The target is a PspA-associated domain-containing protein. The site combines strand and loop residues with part of a helix, and mixes hydrophobic side chains with many acidic ones.

Target sequence: MIVRIFGDQQYRLDDDRHGPLNELDDAVVTAVERGDQAGYRERFDALLAFVRSNGTPLADDELIGSDVLLPPDDLTFDEAGREFNGEGLVPDPADA

Starting minibinder, 88 residues: QDYYSARFEDGNVKVNIFYKGENYDFEAPLKKKKDGSLVFEFSDDDVVLKIVVNGKKVSALYQAKSKSSARIGWIAYRNVTKLLKKLQ

Structure prediction before any mutation:
């Protein structure tokens, strides 16, 4: 799967990483829903770190659409309520 | 206060963003493919944003010459995608 972090790079991530990625996404949603500002910061940083650690960066000149799109790493807790509501940002394993 | 909107009007998707005291406005025609996909394509000197929605399936191409446009690109992506899913 192809993952874009806005303001950063686009990454190729093995499809078997979807489960762990979705768990990290759900953890961010939970922190936002509970009003846990410190928990949000830690969990959103962990989500992006997982992508950066487990993904292979794509060159900026690779014109490939992304399957998962994540916000810039400076997204504040106050802003996160608009973004991490309900089902989060990682789609269900779609019939690709 | 910050304000984000995307609306369909006269064949176009119109995006208005007020973010941290600055206005950002985009407009591009809404395209419909034969397979039922809805497509929004916007580009200028700094940013390329293409969004394709077909049912629950979303794909997007985002590129920018600078990182300073990343937040506006994100806001546009989220609001246009929400609109296109609603128009399906």
């Amino acid at each position: 799967m192809i993952v874009r972090i806005f303001g950063d790079q686009q990454y190729r991530l093995d499809d078997d990483r979807h489960g762990p990625l979705n768990e990290l996404d759900d953890a961010v949603v939970t922190a936002v829903e509970r009003g846990d500002q410190a928990g949000y910061r830690e969990r959103f940083d962990a989500l992006l770190a997982f992508v950066r650690s487990n993904g292979t960066p794509l060159a900026d000149d690779e014109l490939i659409g992304s399957d998962v799109l994540l916000p810039p790493d400076d997204l504040t807790f106050d802003e996160a309520g608009r973004e991490f509501n309900g089902e989060g940002l990682v789609p269900d394993p779609a019939d690709a | 206060q910050d304000y984000y909107s995307a609306r369909f009007e006269d064949g176009n998707v119109k995006v208005n963003i007020f973010y941290k005291g600055e206005n950002y406005d985009f407009e591009a025609p809404l395209k419909k493919k034969k397979d039922g996909s809805l497509v929004f394509e916007f580009s200028d000197d700094d940013v390329v944003l293409k969004i394709v929605v077909n049912g629950k399936k979303v794909s997007a191409l985002y590129q920018a010459k600078s990182k300073s446009s990343a937040r506006i690109g994100w806001i546009a992506y989220r609001n246009v995608t929400k609109l296109l899913k609603k128009l399906q």

The binder meets the site mainly through its seventh strand and its helix. All structures and effects on binding here are computed, not measured. Each mutant is built on and compared with the reference, meaning the best design so far. Target residues are labelled as such, and all others are the binder's.

With S59→T, L61→I and Y62→F, all in strand 7, predicted engagement with the target intensifies. I61 keeps the contact with target L63 and adds target I64, while T59 only grazes the surface. F62 retains the packing on target F6 and the backbone hydrogen bond to target R4, so the tyrosine hydroxyl seems dispensable. No swap can be credited alone, and all three enter the reference.

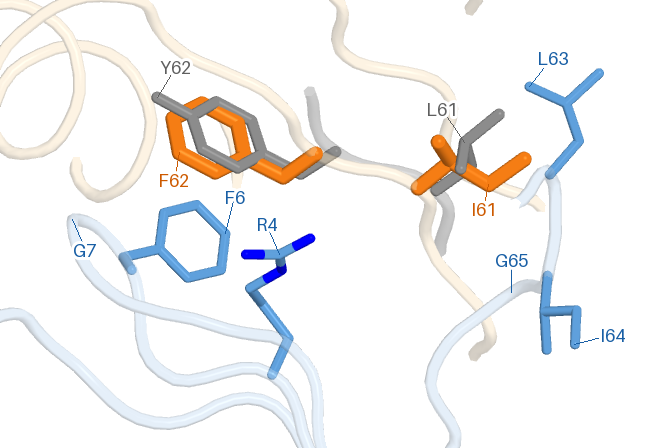
Y62→F and L61→I near target R4, F6, L63 and I64, with old side chains gray, new ones orange and target residues blue. Here and below, any dashes link polar atoms that lie close in one sampled model; the text goes by what most predictions agree on, which may be fewer bonds.

Following Y19→K in strand 2 and Y77→D and R78→K in the helix, the target is predicted to be bound far worse. In the reference, Y19 hydrogen-bonds to target E79, Y77 covers target F6 and L69, and R78 pairs with target E83. The mutant cannot be placed reliably, though a carboxylate facing that hydrophobic patch is a plausible liability.

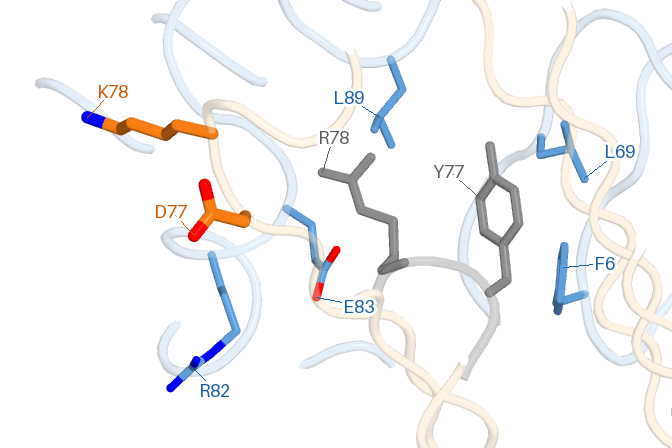
R78→K and Y77→D laid onto the earlier pose, beside target F6, L69 and E83.

The V58→Y mutant, changed in strand 7, is expected to bind far less avidly than the reference. Valine brushes target S66 and D67, and tyrosine brushes target S66 and L69. Such faint contacts don't explain the drop, but the ring may be too bulky here.

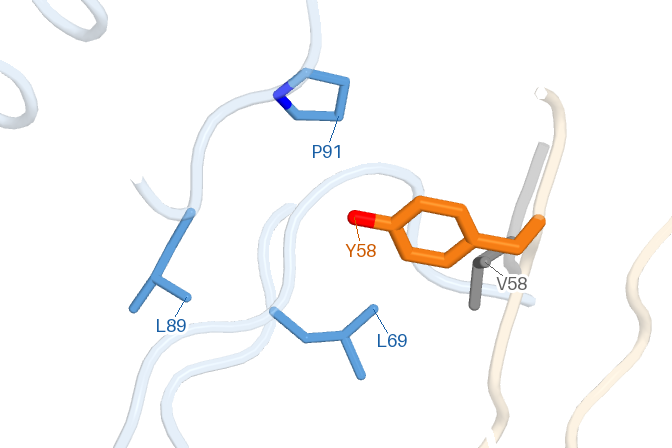
V58→Y with target L69, L89 and P91.

Following A60→V, F62→I and the helix swap R71→E, modelled binding is much weaker, with no trustworthy pose. A60 and F62 normally hold strand 7 to target S66 and R4 through backbone hydrogen bonds, which branched side chains might disturb. Glutamate also puts negative charge where arginine pairs with target D74 and E79.

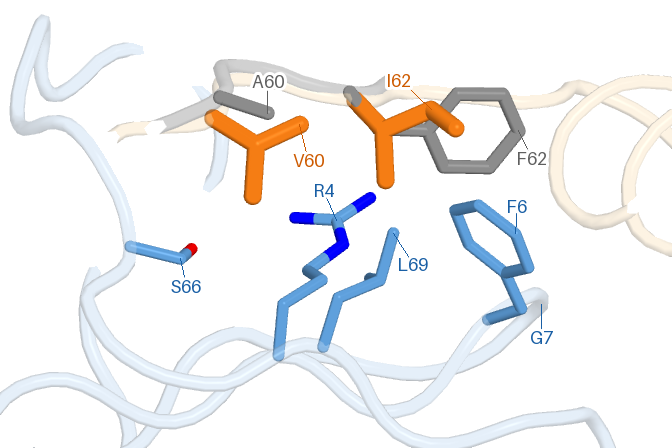
A60→V and F62→I among target R4, F6, S66 and L69.

For V58→N, F62→L and W74→M, predicted engagement fades sharply. In the reference, W74 reaches from the helix into a pocket lined by target F6, L69, L70, P71, P72 and L89, and hydrogen-bonds to target E83. Methionine lacks both the broad ring and its NH, but with several swaps and no dependable pose, the blame stays unassigned.

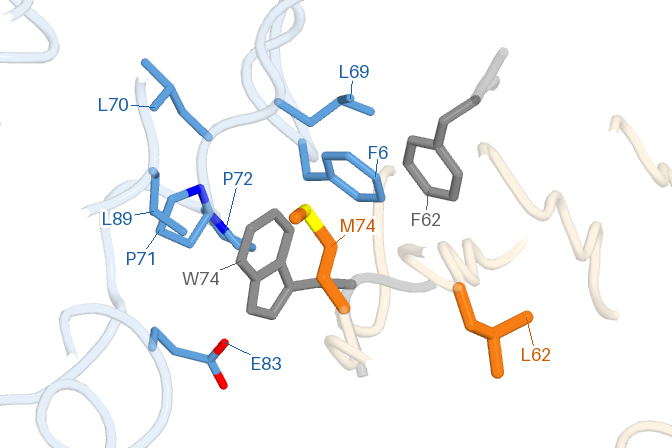
W74→M and F62→L laid onto the earlier pose, with target F6, L69, P72 and E83.

After Y4→F in strand 1, I61→F and W74→R, the target is expected to be bound far worse than by the reference. The old residues rest on target R82, on target L63 and I64, and in the pocket, respectively. The new contacts are too uncertain to read, although burying a charge in place of tryptophan is probably costly.

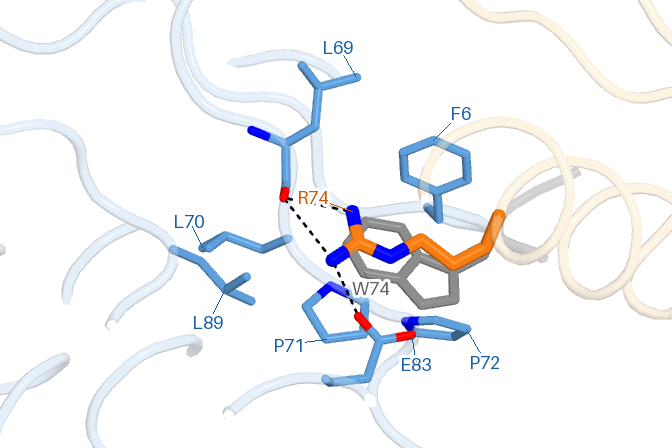
W74→R with target F6, L69, P71, E83 and L89.

The single F62→D mutant is predicted to bind less avidly. Aspartate keeps the backbone bond to target R4 and the contact with target F6, and adds a salt bridge to target R4 and a hydrogen bond to the backbone of target G7. These polar gains apparently fail to repay the loss of an aromatic ring.

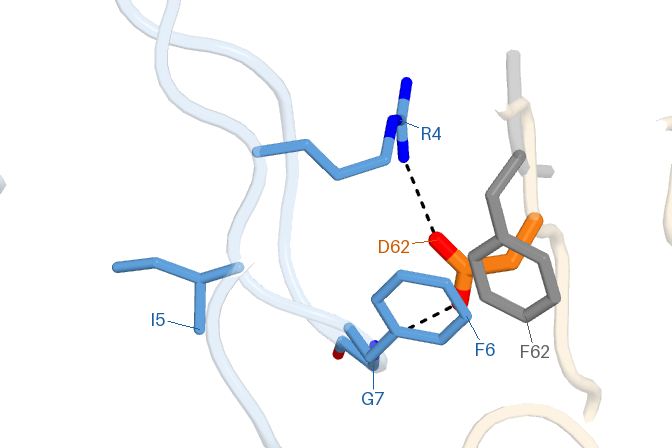
F62→D beside target R4, F6 and G7.

With Y19→W, V58→I and W74→R, computed binding is much weaker. W19 loses the hydrogen bond to target E79. R74 still occupies the pocket and forms a salt bridge with target E83, but no longer packs against target L69 or L89. That suggests charge pairing is a poor substitute for filling the pocket, though the other swaps may contribute.

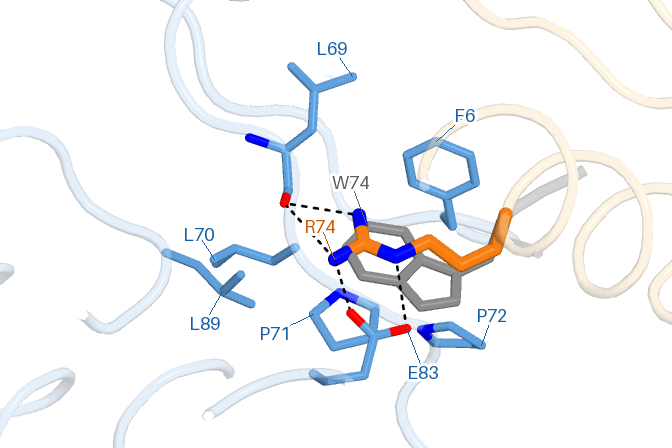
W74→R amid target F6, L69, L70, E83 and L89.

Combine V58→Y, Q63→Y in strand 7 and R71→Y, and predicted engagement falls steeply. Y63 gives up the hydrogen bond to the backbone of target D60, while Y71 trades salt bridges for packing on target L75 and E79. V58→Y is already very damaging alone, so this says little about the other two.

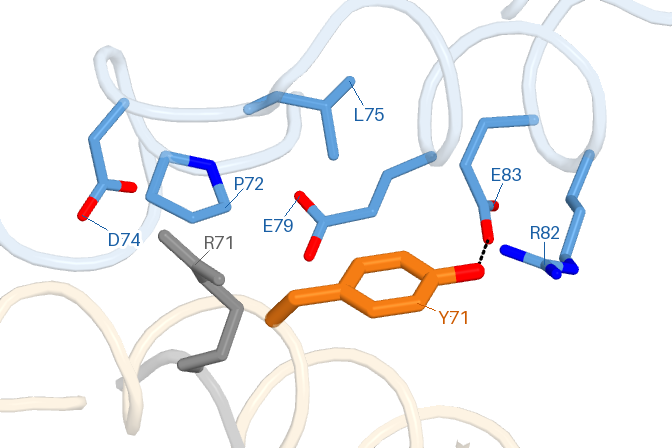
R71→Y near target D74, L75 and E79.

Following A60→M, Q63→D and R71→Q, the target is predicted to be bound far worse. M60 keeps its backbone pairing with target S66 and reaches target F6. However, D63 loses the bond to target D60 and brings negative charge toward an acidic loop, and Q71 lies against target P72 without arginine's salt bridges. Any of these could matter.

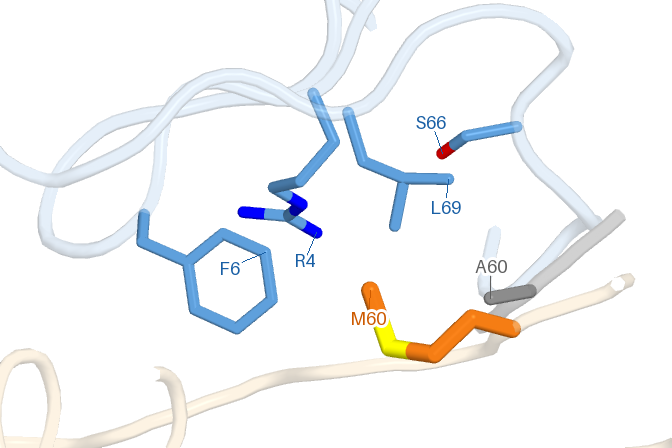
A60→M with target F6, S66 and L69.

The R71→M mutant is expected to bind more avidly than the reference. The salt bridges to target D74 and E79 go, methionine settles on target P72 and L75, and nearby K67 gains a salt bridge with target D73. A flexible nonpolar chain seems to suit this spot despite the surrounding acids. M71 is carried forward.

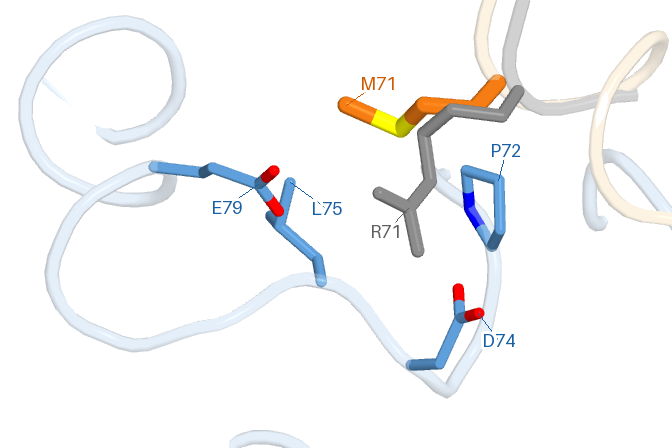
R71→M beside target P72, D74, L75 and E79.

With Q63→R plus the helix swaps K82→R and L84→I, modelled binding is stronger. R63 preserves the hydrogen bond to the backbone of target D60 and adds packing on target L63. The binder's R82 only skims the target's R82, and I84 makes no lasting contact. R63 is the most direct explanation, but it isn't tested alone, and all three join the reference.

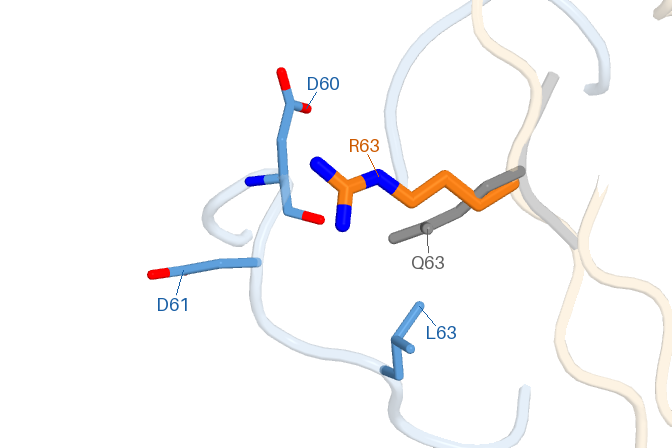
Q63→R with target D60, D61 and L63.

For K32→R in strand 4 with K57→R and V58→T in strand 7, predicted engagement remains about steady. Position 32 stays off the interface, R57 exchanges packing on target A96 for glancing contact with target D95 and A96, and T58 grazes the same residues as valine. The reference stands.

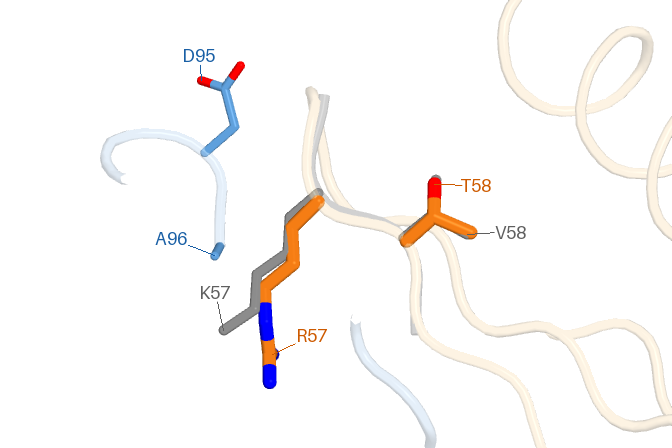
K57→R and V58→T near target D95 and A96.

After K57→R alone, the target is expected to be bound about as well as by the reference. Contact with target A96 again loosens, so this peripheral position seems to accept either long cation. The swap is not kept.

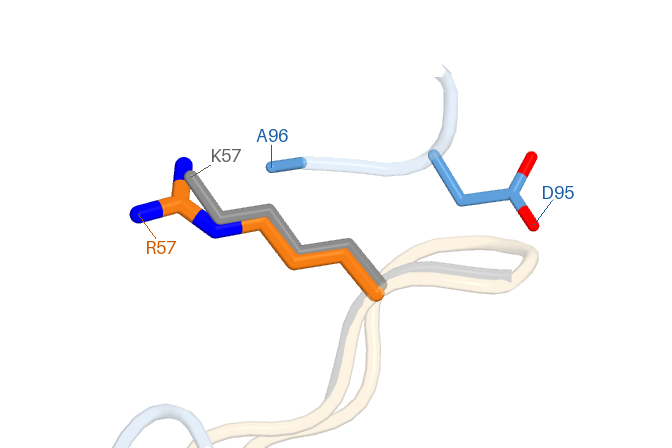
K57→R beside target D95 and A96.

The mutant combining the loop swaps D2→Y and K56→Y with M71→W is predicted to bind less avidly. Y2 removes a like-charge approach to target E79, and W71 adds a hydrogen bond to target D74, both attractive on paper. But Y56 has little hold on target D95 and Y19 loses target E79, which may outweigh those gains.

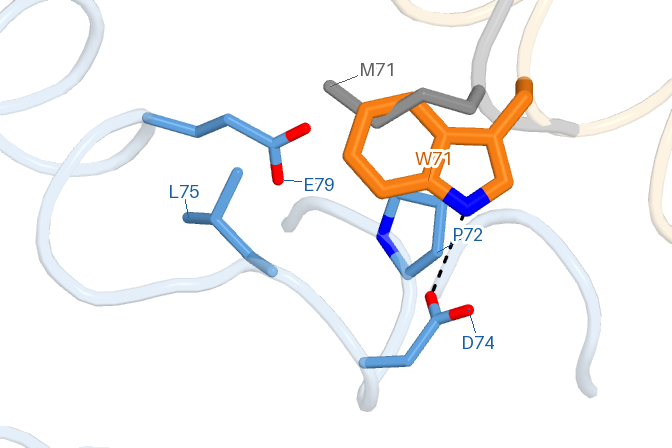
M71→W with target P72, D74, L75 and E79.

Following F62→Y, R63→Y and M71→Y, computed binding is weaker. Y62 makes the same contacts as phenylalanine, but Y63 loses the bond to target D60 and the packing on target L63. Y71 shifts from target P72 toward target E79, and K67 loses its salt bridge. The contacts point to positions 63 and 71 without separating them.

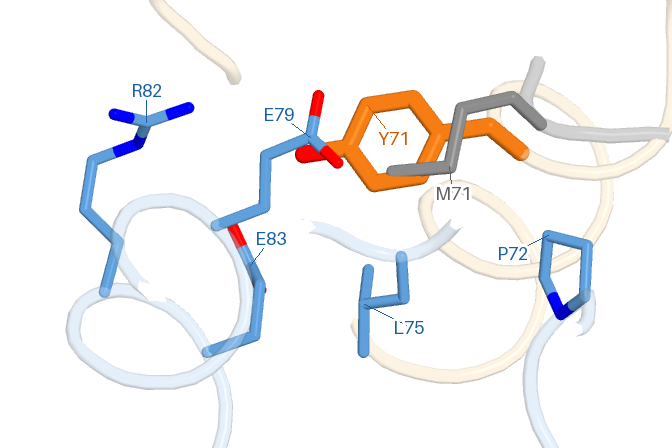
M71→Y near target P72, L75 and E79.

With Y4→R, F62→D and Y77→P, predicted engagement fades greatly. R4 gains a salt bridge to target E83, as D62 does to target R4, yet P77 loses target F6 and A60 comes off target L69. Proline may also distort the helix, adding to the cost already seen for D62.

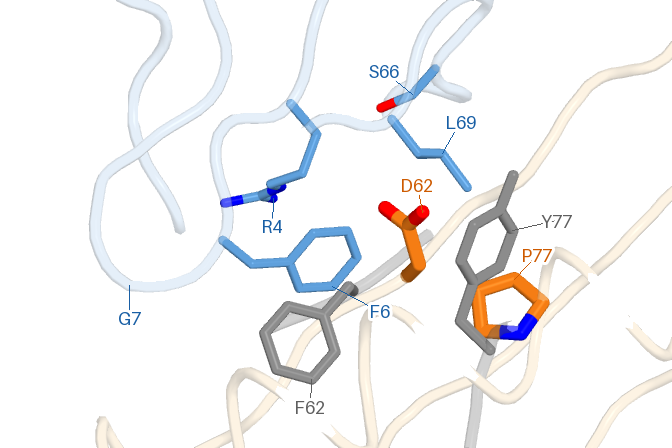
F62→D and Y77→P with target R4, F6 and L69.

Following V58→T alone, the target is predicted to be bound about as well as before. Threonine resembles valine in size and branching and only brushes target S66, D67 and D95. Set beside the tyrosine result, this suggests size matters more than polarity here. V58 stays.

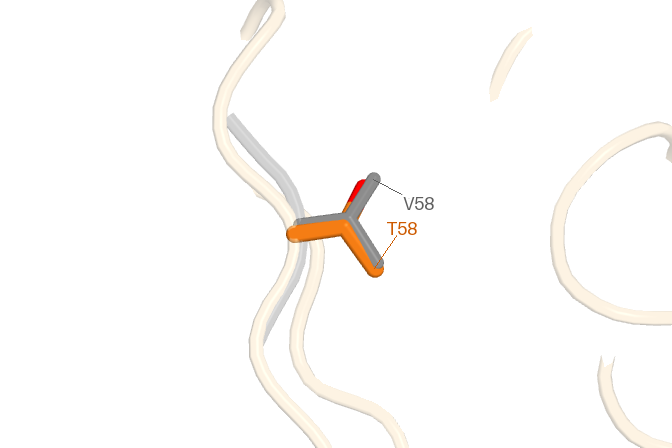
V58→T, with no target residue close enough to be drawn.

The F62→L mutant is expected to bind far less avidly than the reference. Leucine still touches target F6, but its backbone bond to target R4 disappears, and A60 loses both its pairing with target S66 and its packing on target L69. The ring probably helps seat the whole strand. Aspartate may cost less because its polar contacts keep the strand in place.

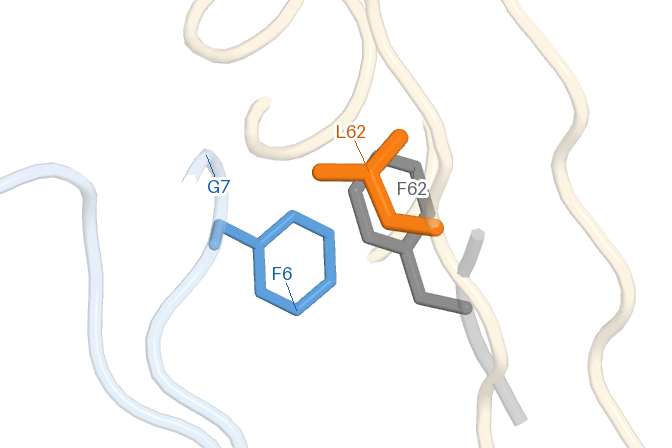
F62→L beside target F6 and G7.

The best design overall carries S59→T, L61→I, Y62→F, Q63→R, R71→M, K82→R and L84→I. It is predicted to bind far better than the start, with a confidently modelled interface.

Its sequence: QDYYSARFEDGNVKVNIFYKGENYDFEAPLKKKKDGSLVFEFSDDDVVLKIVVNGKKVTAIFRAKSKSSAMIGWIAYRNVTRLIKKLQ

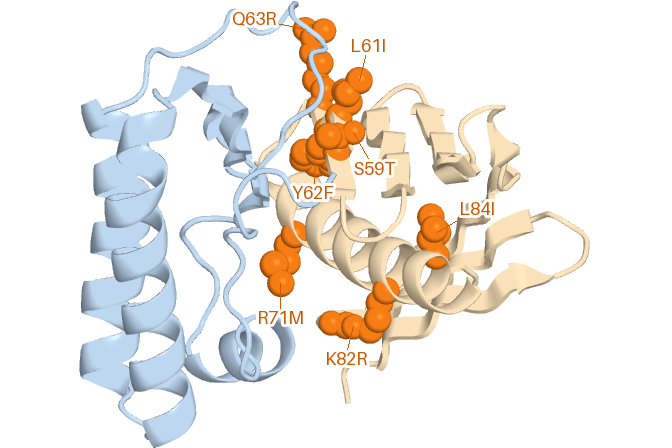
The whole final complex, with the target pale blue, the binder pale orange and side chains that differ from the start as orange spheres.

For this target, the predictions favor a strand anchored by backbone hydrogen bonds next to a helix that covers the hydrophobic patch around target F6 and L69. On the strand, that means a small A60 paired with target S66, an aliphatic I61 against target L63 and I64, an aromatic ring at 62, and a long hydrogen-bond donor such as R63 toward target D60. On the helix, they favor methionine at 71 against target P72 and L75, W74 in the pocket and Y77 over the patch, flanked by K67 and R78 pairing with target D73 and E83. Single swaps support the choices at 62 and 71, whereas the rest are inferred from contacts and combined swaps.

The predictions tolerate conservative changes at 57 and 58, but disfavor a bulky ring at 58, loss of the ring at 62, and every tested combination that replaces W74 or Y77. Avoid trading hydrophobic packing for an extra salt bridge, because even on this acidic surface the modelled complexes tend to prefer the packing.